# Tuning a minibinder against a Brachypodium protein

The target is the reverse transcriptase zinc-binding domain-containing protein from Brachypodium distachyon.

Target sequence: MEVTTHERQAPRPNCGLCSLCEREPESATHMLFRCRFSTRIWNMIKDWMELTEIEPTTWVHIRSVEQWWTSIILAHGHRKMAIASLAMLVAWELWKKRNARVFRNVATMPTIIMNKIKIETTN

Starting binder: DLLSQMGKDLEMLISLLGKFGFDYVKKIEKKAKKIIKKYEKKEKKASSDKEKAKIIAKFEEAMDKVLN

Co-folded model of the target and the binder:
């Protein structure tokens, strides 16, 4: 690990904070399942599809994207295909939203993203 | 590199889906891996933020067709 020579922060030096919530450092684990922006979307999904195993408060101890993904898939038994596809769609939409903020200075409300997810899921 | 970090996370998620034997996911996995590698190479060659933003937008368009 190089500590002394160059920057240690991840990408653009704008602020190093997550562009979705602007409160915590950016990381994949933060953006996907810890960020309050993302957990708001996950809670809306939980309520919309009645998926009681999607519970963001239980994710605070999860340390990796792989562990998180595995826990969601295994918890849903016979619905794991649908849940897996949904989780991938949510992750993809979150990433695009982050890019829109960072590169195009466009912010989108979580409800708009949720509506897009509903449309993509029913197709 | 943004595409390198996100690409690795996406590849991992798609590979995990493939391990559960979802046939349609294996088709998606193959296509997604090709798109990620193609645009990672282009991002590495980009010399400006404007070029990187354009590459990322094209990557998003290509990936949308595969994931949706």
């Amino acid at each position: 690990m190089e500590v002394t020579t160059h920057e240690r922060q991840a990408p653009r030096p704008n602020c190093g904070l997550c562009s979705l919530c602007e409160r915590e450092p950016e990381s994949a684990t933060h953006m996907l399942f810890r960020c309050r922006f993302s957990t708001r979307i996950w809670n809306m999904i939980k309520d919309w599809m009645e998926l009681t195993e999607i519970e963001p408060t239980t994710w605070v101890h999860i340390r990796s994207v792989e562990q998180w993904w595995t826990s969601i898939i295994l918890a849903h038994g016979h619905r794991k295909m649908a849940i897996a596809s949904l989780a991938m769609l949510v992750a993809w939409e979150l990433w695009k939203k982050r890019n829109a903020r960072v590169f195009r200075n466009v912010a989108t409300m979580p409800t708009i993203i949720m509506n897009k997810i509903k449309i993509e899921t029913t197709n | 590199d943004l595409l390198s970090q996100m690409g690795k996370d996406l590849e991992m998620l798609i590979s995990l889906l493939g391990k559960f034997g979802f046939d349609y996911v294996k088709k998606i996995e193959k296509k997604a891996k090709k798109i990620i590698k193609k645009y990672e190479k282009k991002e590495k060659k980009a010399s400006s933020d404007k070029e990187k933003a354009k590459i990322i937008a094209k990557f998003e368009e290509a990936m949308d067709k595969v994931l949706n």

All structures and binding changes described here are a computational model's predictions, not experimental observations.

## Around target W69 and W92

What does L17->Y do in binder helix 1, where the leucine rests against target W69 and A84?

Prediction: Affinity is expected to rise greatly, and the edit is kept. Y17 retains both contacts, reaches target M88 and hydrogen-bonds to S85, while binder D9, L16 and F20 also gain contacts. Tyrosine probably suits this patch by offering a ring to its nonpolar walls and a hydroxyl to its serine.

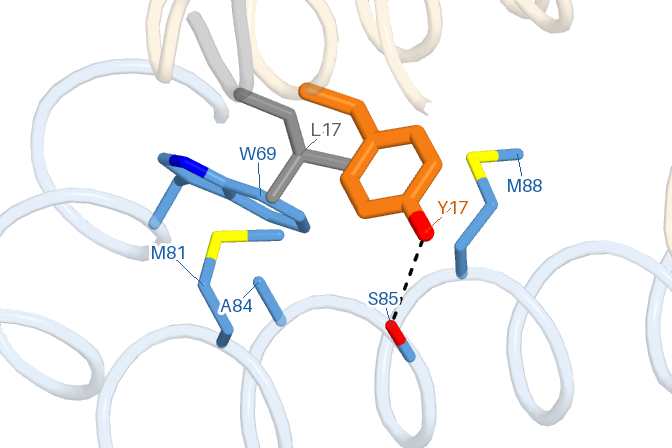
L17->Y beside target W69, A84, S85 and M88, with the old side chain gray, the new one orange and target residues blue. Only one of the repeated predictions is pictured each time, with dashes for its possible hydrogen bonds; some don't hold up in repeat predictions, and the text doesn't count them.

What follows from D9->A with F59->Y? Binder D9 touches target A28 and W95; F59, in helix 3, meets target W92.

Prediction: The calculation strongly disfavors the pair and finds no reliable bound arrangement. Lost packing at position 9 or a hydroxyl in nonpolar surroundings at 59 could be responsible.

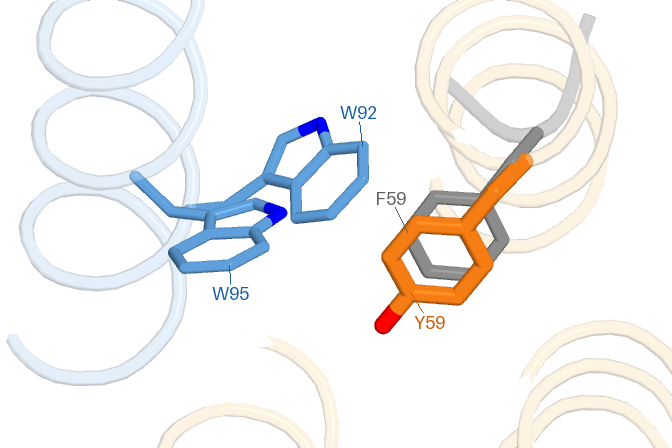
F59->Y beside target W92 and W95.

How do L13->A and Y17->L fare? Both old residues contact target W69 and M88, and the tyrosine also meets A84 and S85.

Prediction: The variant is predicted to bind more weakly than the best design so far. A13 touches only target W69, and L17 gains target I73 but loses S85. Thinner packing and the missing hydrogen bond may both contribute.

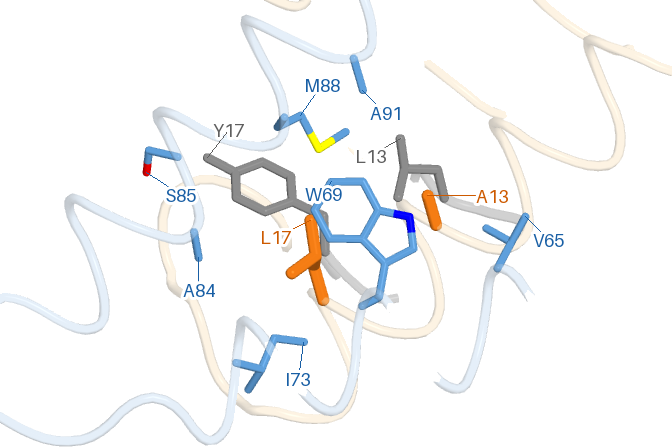
Y17->L and L13->A beside target W69, I73, S85 and M88.

What about F20->Q with K58->E? Binder F20 lies among target W69, I73, K80, M81 and A84, while K58 has no steady partner.

Prediction: Computed affinity is far lower, and the binder's placement becomes uncertain. A polar amide in a mostly hydrophobic patch is a plausible cause, though the charge reversal may also matter.

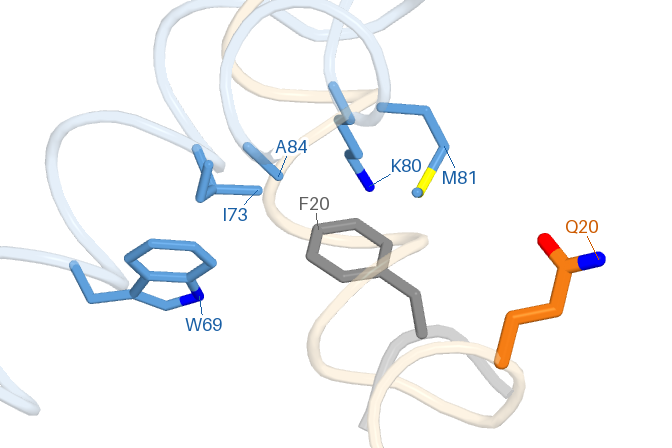
F20->Q laid onto the earlier design's pose, near target W69, I73 and M81.

What if Y17->S, F20->K, F59->L and E60->W come together? Binder Y17 and F20 share target W69 and A84. Binder F59 and E60 meet target W92, with E60 also touching target K96 and hydrogen-bonding to N99.

Prediction: This step is expected to reduce affinity sharply, and no convincing complex emerges. Replacing three aromatic residues and a hydrogen-bonding glutamate probably disturbs both helices' contacts.

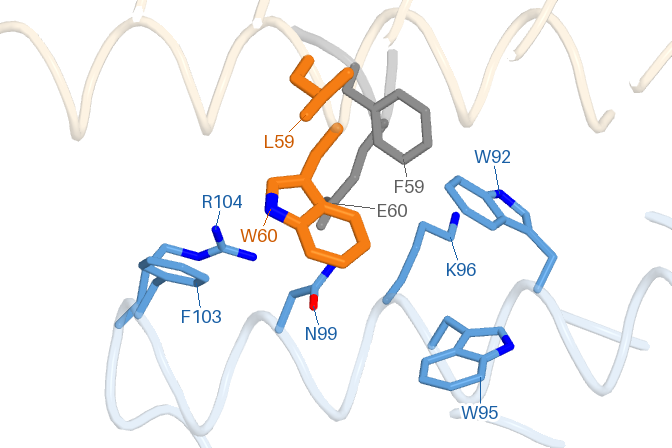
E60->W and F59->L laid onto the earlier design's pose, near target W92, K96 and N99.

## The binder's N-terminal end and target W95

How does the design respond to L2->M and L3->F? L2 leans on target R98 and F103, while binder L3 makes no lasting contact.

Prediction: It is predicted to bind more tightly, and both edits carry forward. M2 now meets target W95, and F3 has no steady partner either. Flexible methionine may fit well against the tryptophan, but the contacts do not clearly explain the gain.

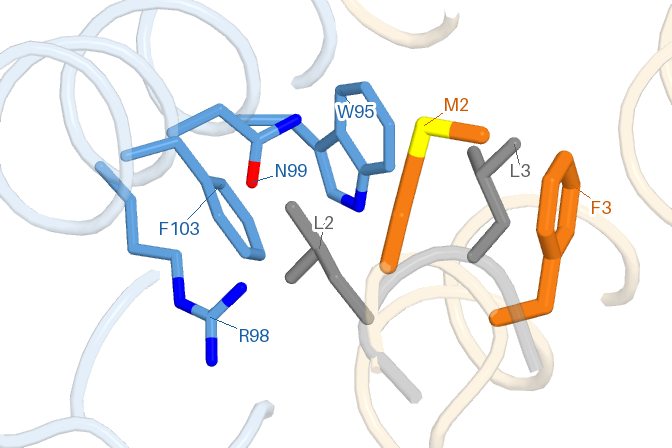
L2->M and L3->F beside target W95, R98 and F103.

What comes of M6->G with S15->D? M6 reaches target E26, A28, M31 and R98, whereas binder S15 has no regular contact.

Prediction: Modelled affinity drops steeply. G6 only grazes target W95, and D15 finds no partner. Glycine removes a long side chain and tends to loosen helices, which could explain part of the loss.

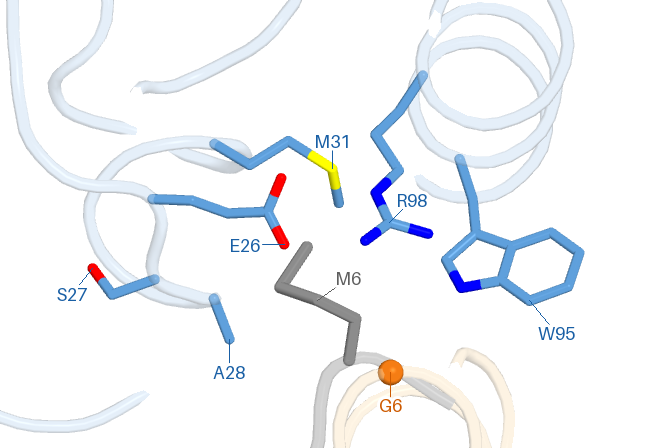
M6->G beside target E26, A28, M31, W95 and R98.

What do L10->F, L13->V, F20->W and L67->Y do together? L10 touches target W92 and W95; L13, target L32, V65, W69 and M88; F20, target I73, K80, M81 and A84; and L67, target W92.

Prediction: The set is heavily disfavored by the calculation, leaving no trustworthy pose. The replacements remain largely hydrophobic, which suggests that shape matters too.

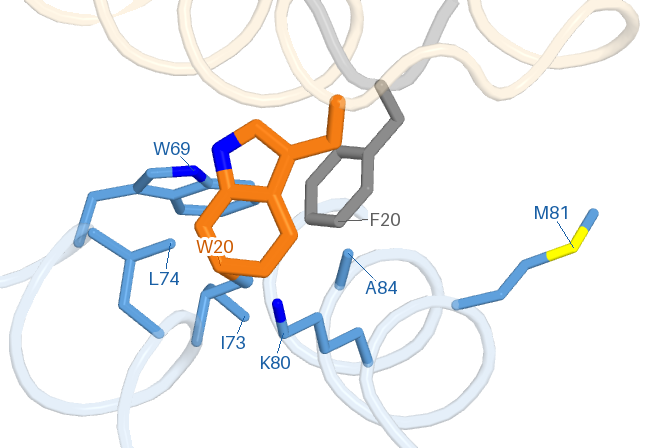
F20->W beside target W69, I73, M81 and A84.

And M6->G alone, at the methionine touching target E26, A28, M31 and R98?

Prediction: The edit is expected to reduce affinity. G6 makes a backbone hydrogen bond to target W95, apparently too little to replace the side chain's packing. The loss is milder than with S15->D included, so that edit seems to add a cost the contacts do not explain.

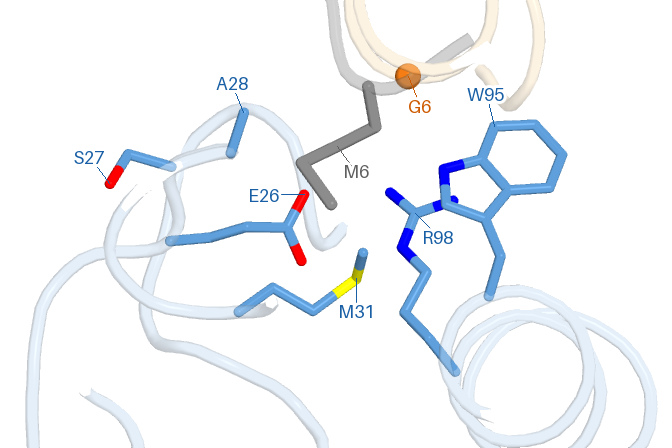
M6->G near target A28, M31, W95 and R98.

Where do M2->I, M6->I, A53->P and M63->F lead? M2 meets target W95, and M6 meets target E26, A28, M31 and R98. A53 brushes target F103, and M63 touches target W92.

Prediction: Much weaker binding is predicted. I2 shifts to target R98 and I6 to target W95; P53 meets target F103, while F63 and D64 meet target W92. Losing methionine's reach at position 6, or straining helix 3 with proline, may outweigh these contacts.

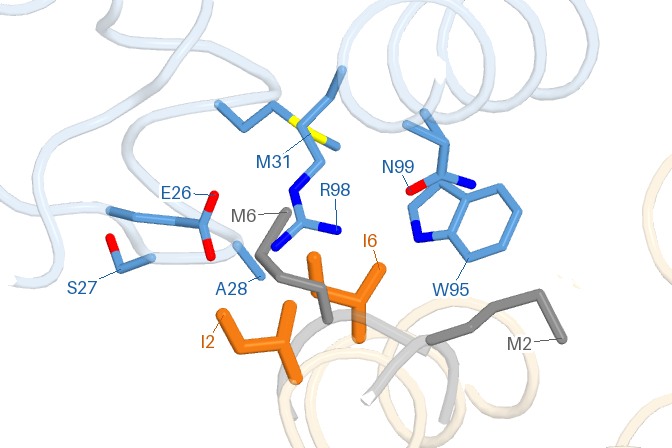
M6->I and M2->I beside target A28, M31, W95 and R98.

## Target M88 and the neighboring tryptophans

What does L67->F change in helix 3, where the leucine sits against target W92?

Prediction: Computed affinity is about the same, so the best design so far keeps leucine. F67 touches target M88 as well as W92. There seems to be room for a ring, but the added contact brings no clear benefit.

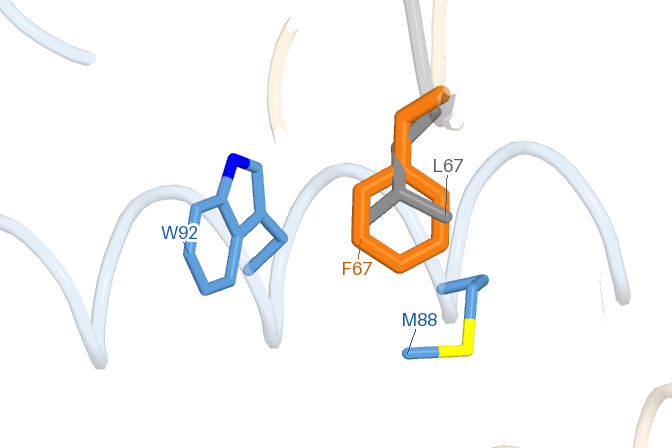
L67->F beside target M88 and W92.

How about M6->N, I14->W, L16->F and F59->D? M6 contacts target E26, A28, M31 and R98; I14, target M88; L16, target E66 and W69; and F59, target W92 and W95.

Prediction: Expected affinity falls a long way, and the model cannot place the binder reliably. Possible causes include a charge against the tryptophans, lost packing at position 6 and crowding by the new rings.

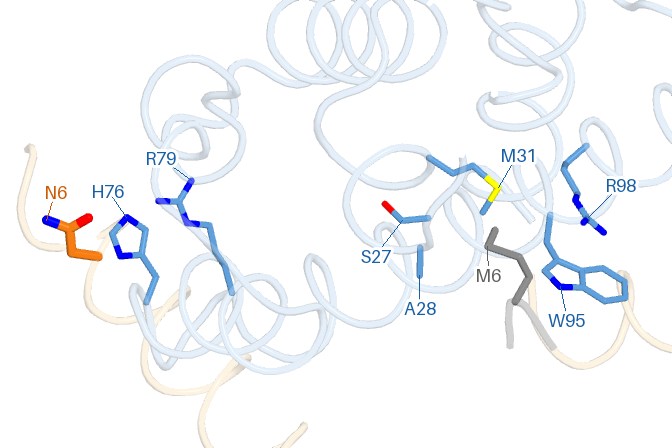
M6->N laid onto the earlier design's pose, near target A28, M31, W95 and R98.

What results from L10->P, M12->N, F22->L and L67->M? L10 lies against target W92 and W95, M12 against target V65, loop residue F22 against target M81, and L67 against target W92.

Prediction: The calculation strongly disfavors this step and yields no dependable complex. Proline within helix 1 is a likely culprit because it interrupts backbone hydrogen bonding, though its effect is not isolated.

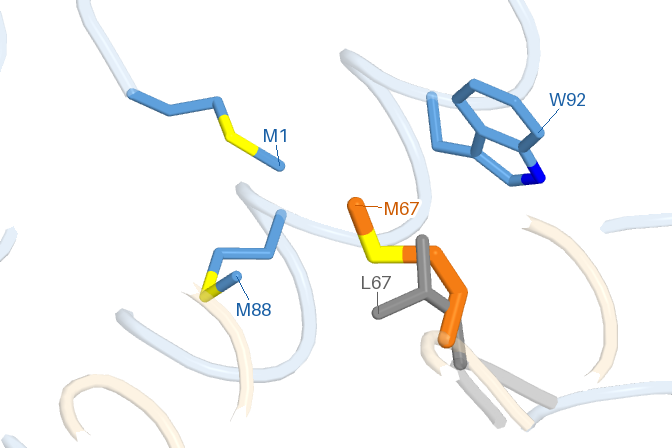
L67->M beside target M88 and W92.

What does F20->W do alone, where phenylalanine touches target I73, K80, M81 and A84?

Prediction: Modelled affinity is lower. W20 keeps target I73 but trades the others for W69 and L74, and binder L13 loses target V65. The larger ring probably cannot sit where phenylalanine does.

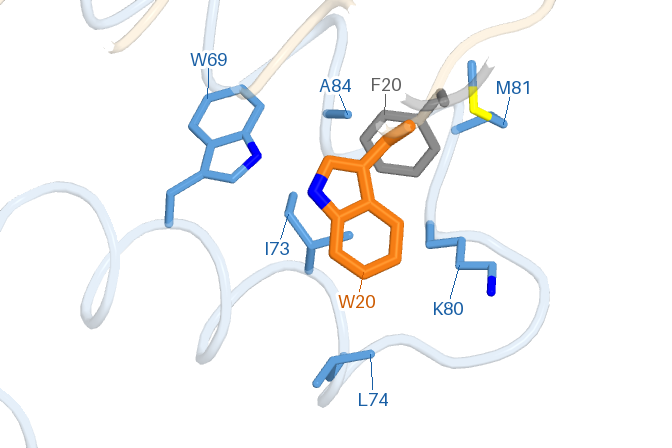
F20->W near target W69, I73, L74 and M81.

How do M6->Y, L13->W, A53->M and E60->Y combine? M6 touches the target patch around A28, L13 nestles by target W69 and M88, and A53 skims target F103. E60 meets target W92 and K96, hydrogen-bonds to N99 and forms a salt bridge with R104.

Prediction: The variant is predicted to bind far more weakly, with no well-defined pose. Bulky rings may crowd helix 1's contacts, and tyrosine cannot replace glutamate's charge.

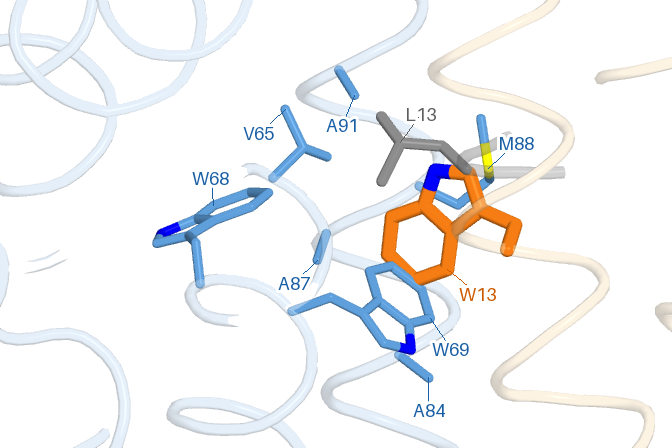
L13->W laid onto the earlier design's pose, near target V65, W69 and M88.

## Along the face of helix 1

What happens with G7->L, D9->E, A57->L and L67->F? G7 grazes target W95, D9 touches target A28, A57 brushes target R104, and L67 meets target W92.

Prediction: This step is expected to enhance affinity, and all four edits are kept. L7 settles against target W95, E9 adds a salt bridge to target R98, F67 adds target M88, and L57 still only brushes target R104. Binder M2, F3 and M6 gain contacts, while L13, I14 and F20 lose some. Since L67->F alone is neutral, leucine's packing at 7 and glutamate's longer reach at 9 are plausible contributors, though neither is tested separately.

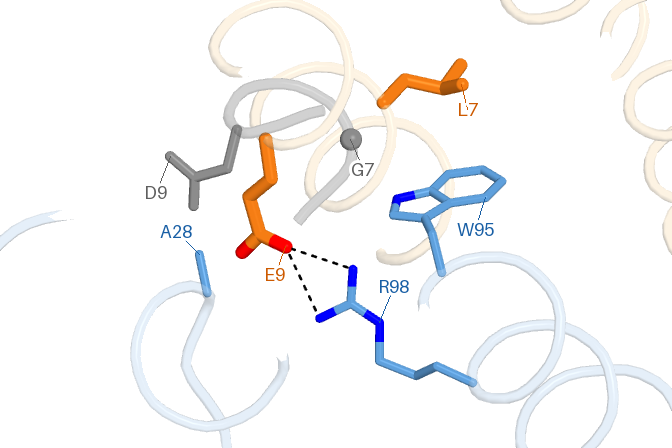
D9->E and G7->L beside target A28, W95 and R98.

What does L13->K do, where the leucine lies against target W69 and M88?

Prediction: Computed affinity is much lower, and no credible pose is found. Burying a charge among these nonpolar side chains is probably costly, and leucine stays.

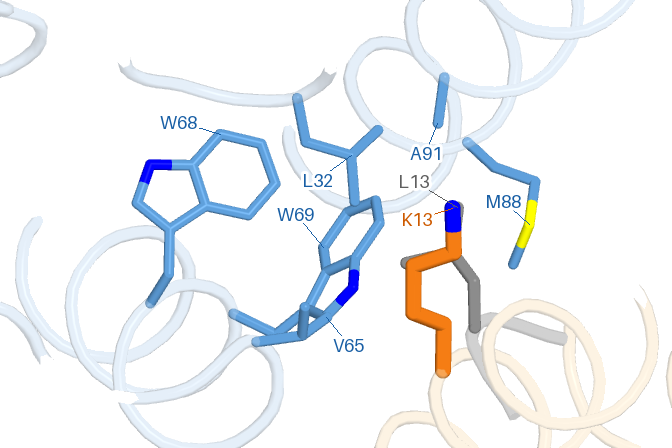
L13->K beside target L32, V65, W69 and M88.

## The whole interface

The best design overall carries L2->M, L3->F, G7->L, D9->E, L17->Y, A57->L and L67->F. Its interface is modelled with confidence, and it is predicted to bind far more tightly than the starting binder.

Final binder: DMFSQMLKELEMLISLYGKFGFDYVKKIEKKAKKIIKKYEKKEKKASSDKEKAKIILKFEEAMDKVFN

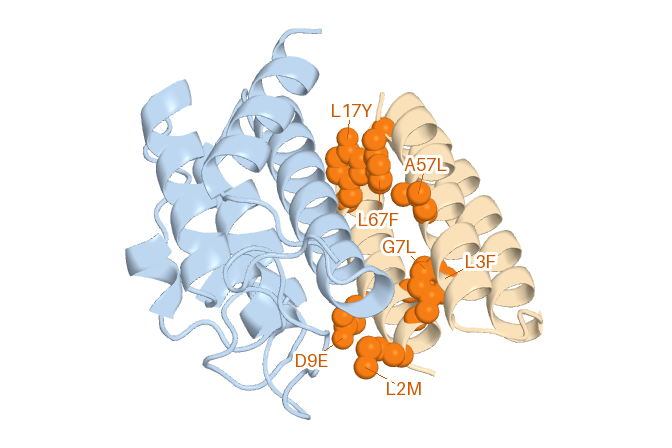
The whole final complex, with the target pale blue, the binder pale orange and side chains that differ from the start as orange spheres.

The predictions favor a well-fitted hydrophobic face covering target W69, M88, W92 and W95. Single edits give the clearest guidance: tyrosine at binder position 17 to pack and hydrogen-bond to target S85, leucine over lysine at 13, phenylalanine over tryptophan at 20, and methionine over glycine at 6. Position 67 accepts leucine or phenylalanine.

Less certainly, grouped edits favor nonpolar side chains at binder positions 2, 3 and 7, near target W95 and F103, and glutamate at 9, facing target R98. They also support keeping binder L10 and F59 against the tryptophans, and E60 beside target N99 and R104. The predictions argue against charges in the hydrophobic patches, oversized rings where a smaller side chain already fits, and glycine or proline introduced into the contacting helices.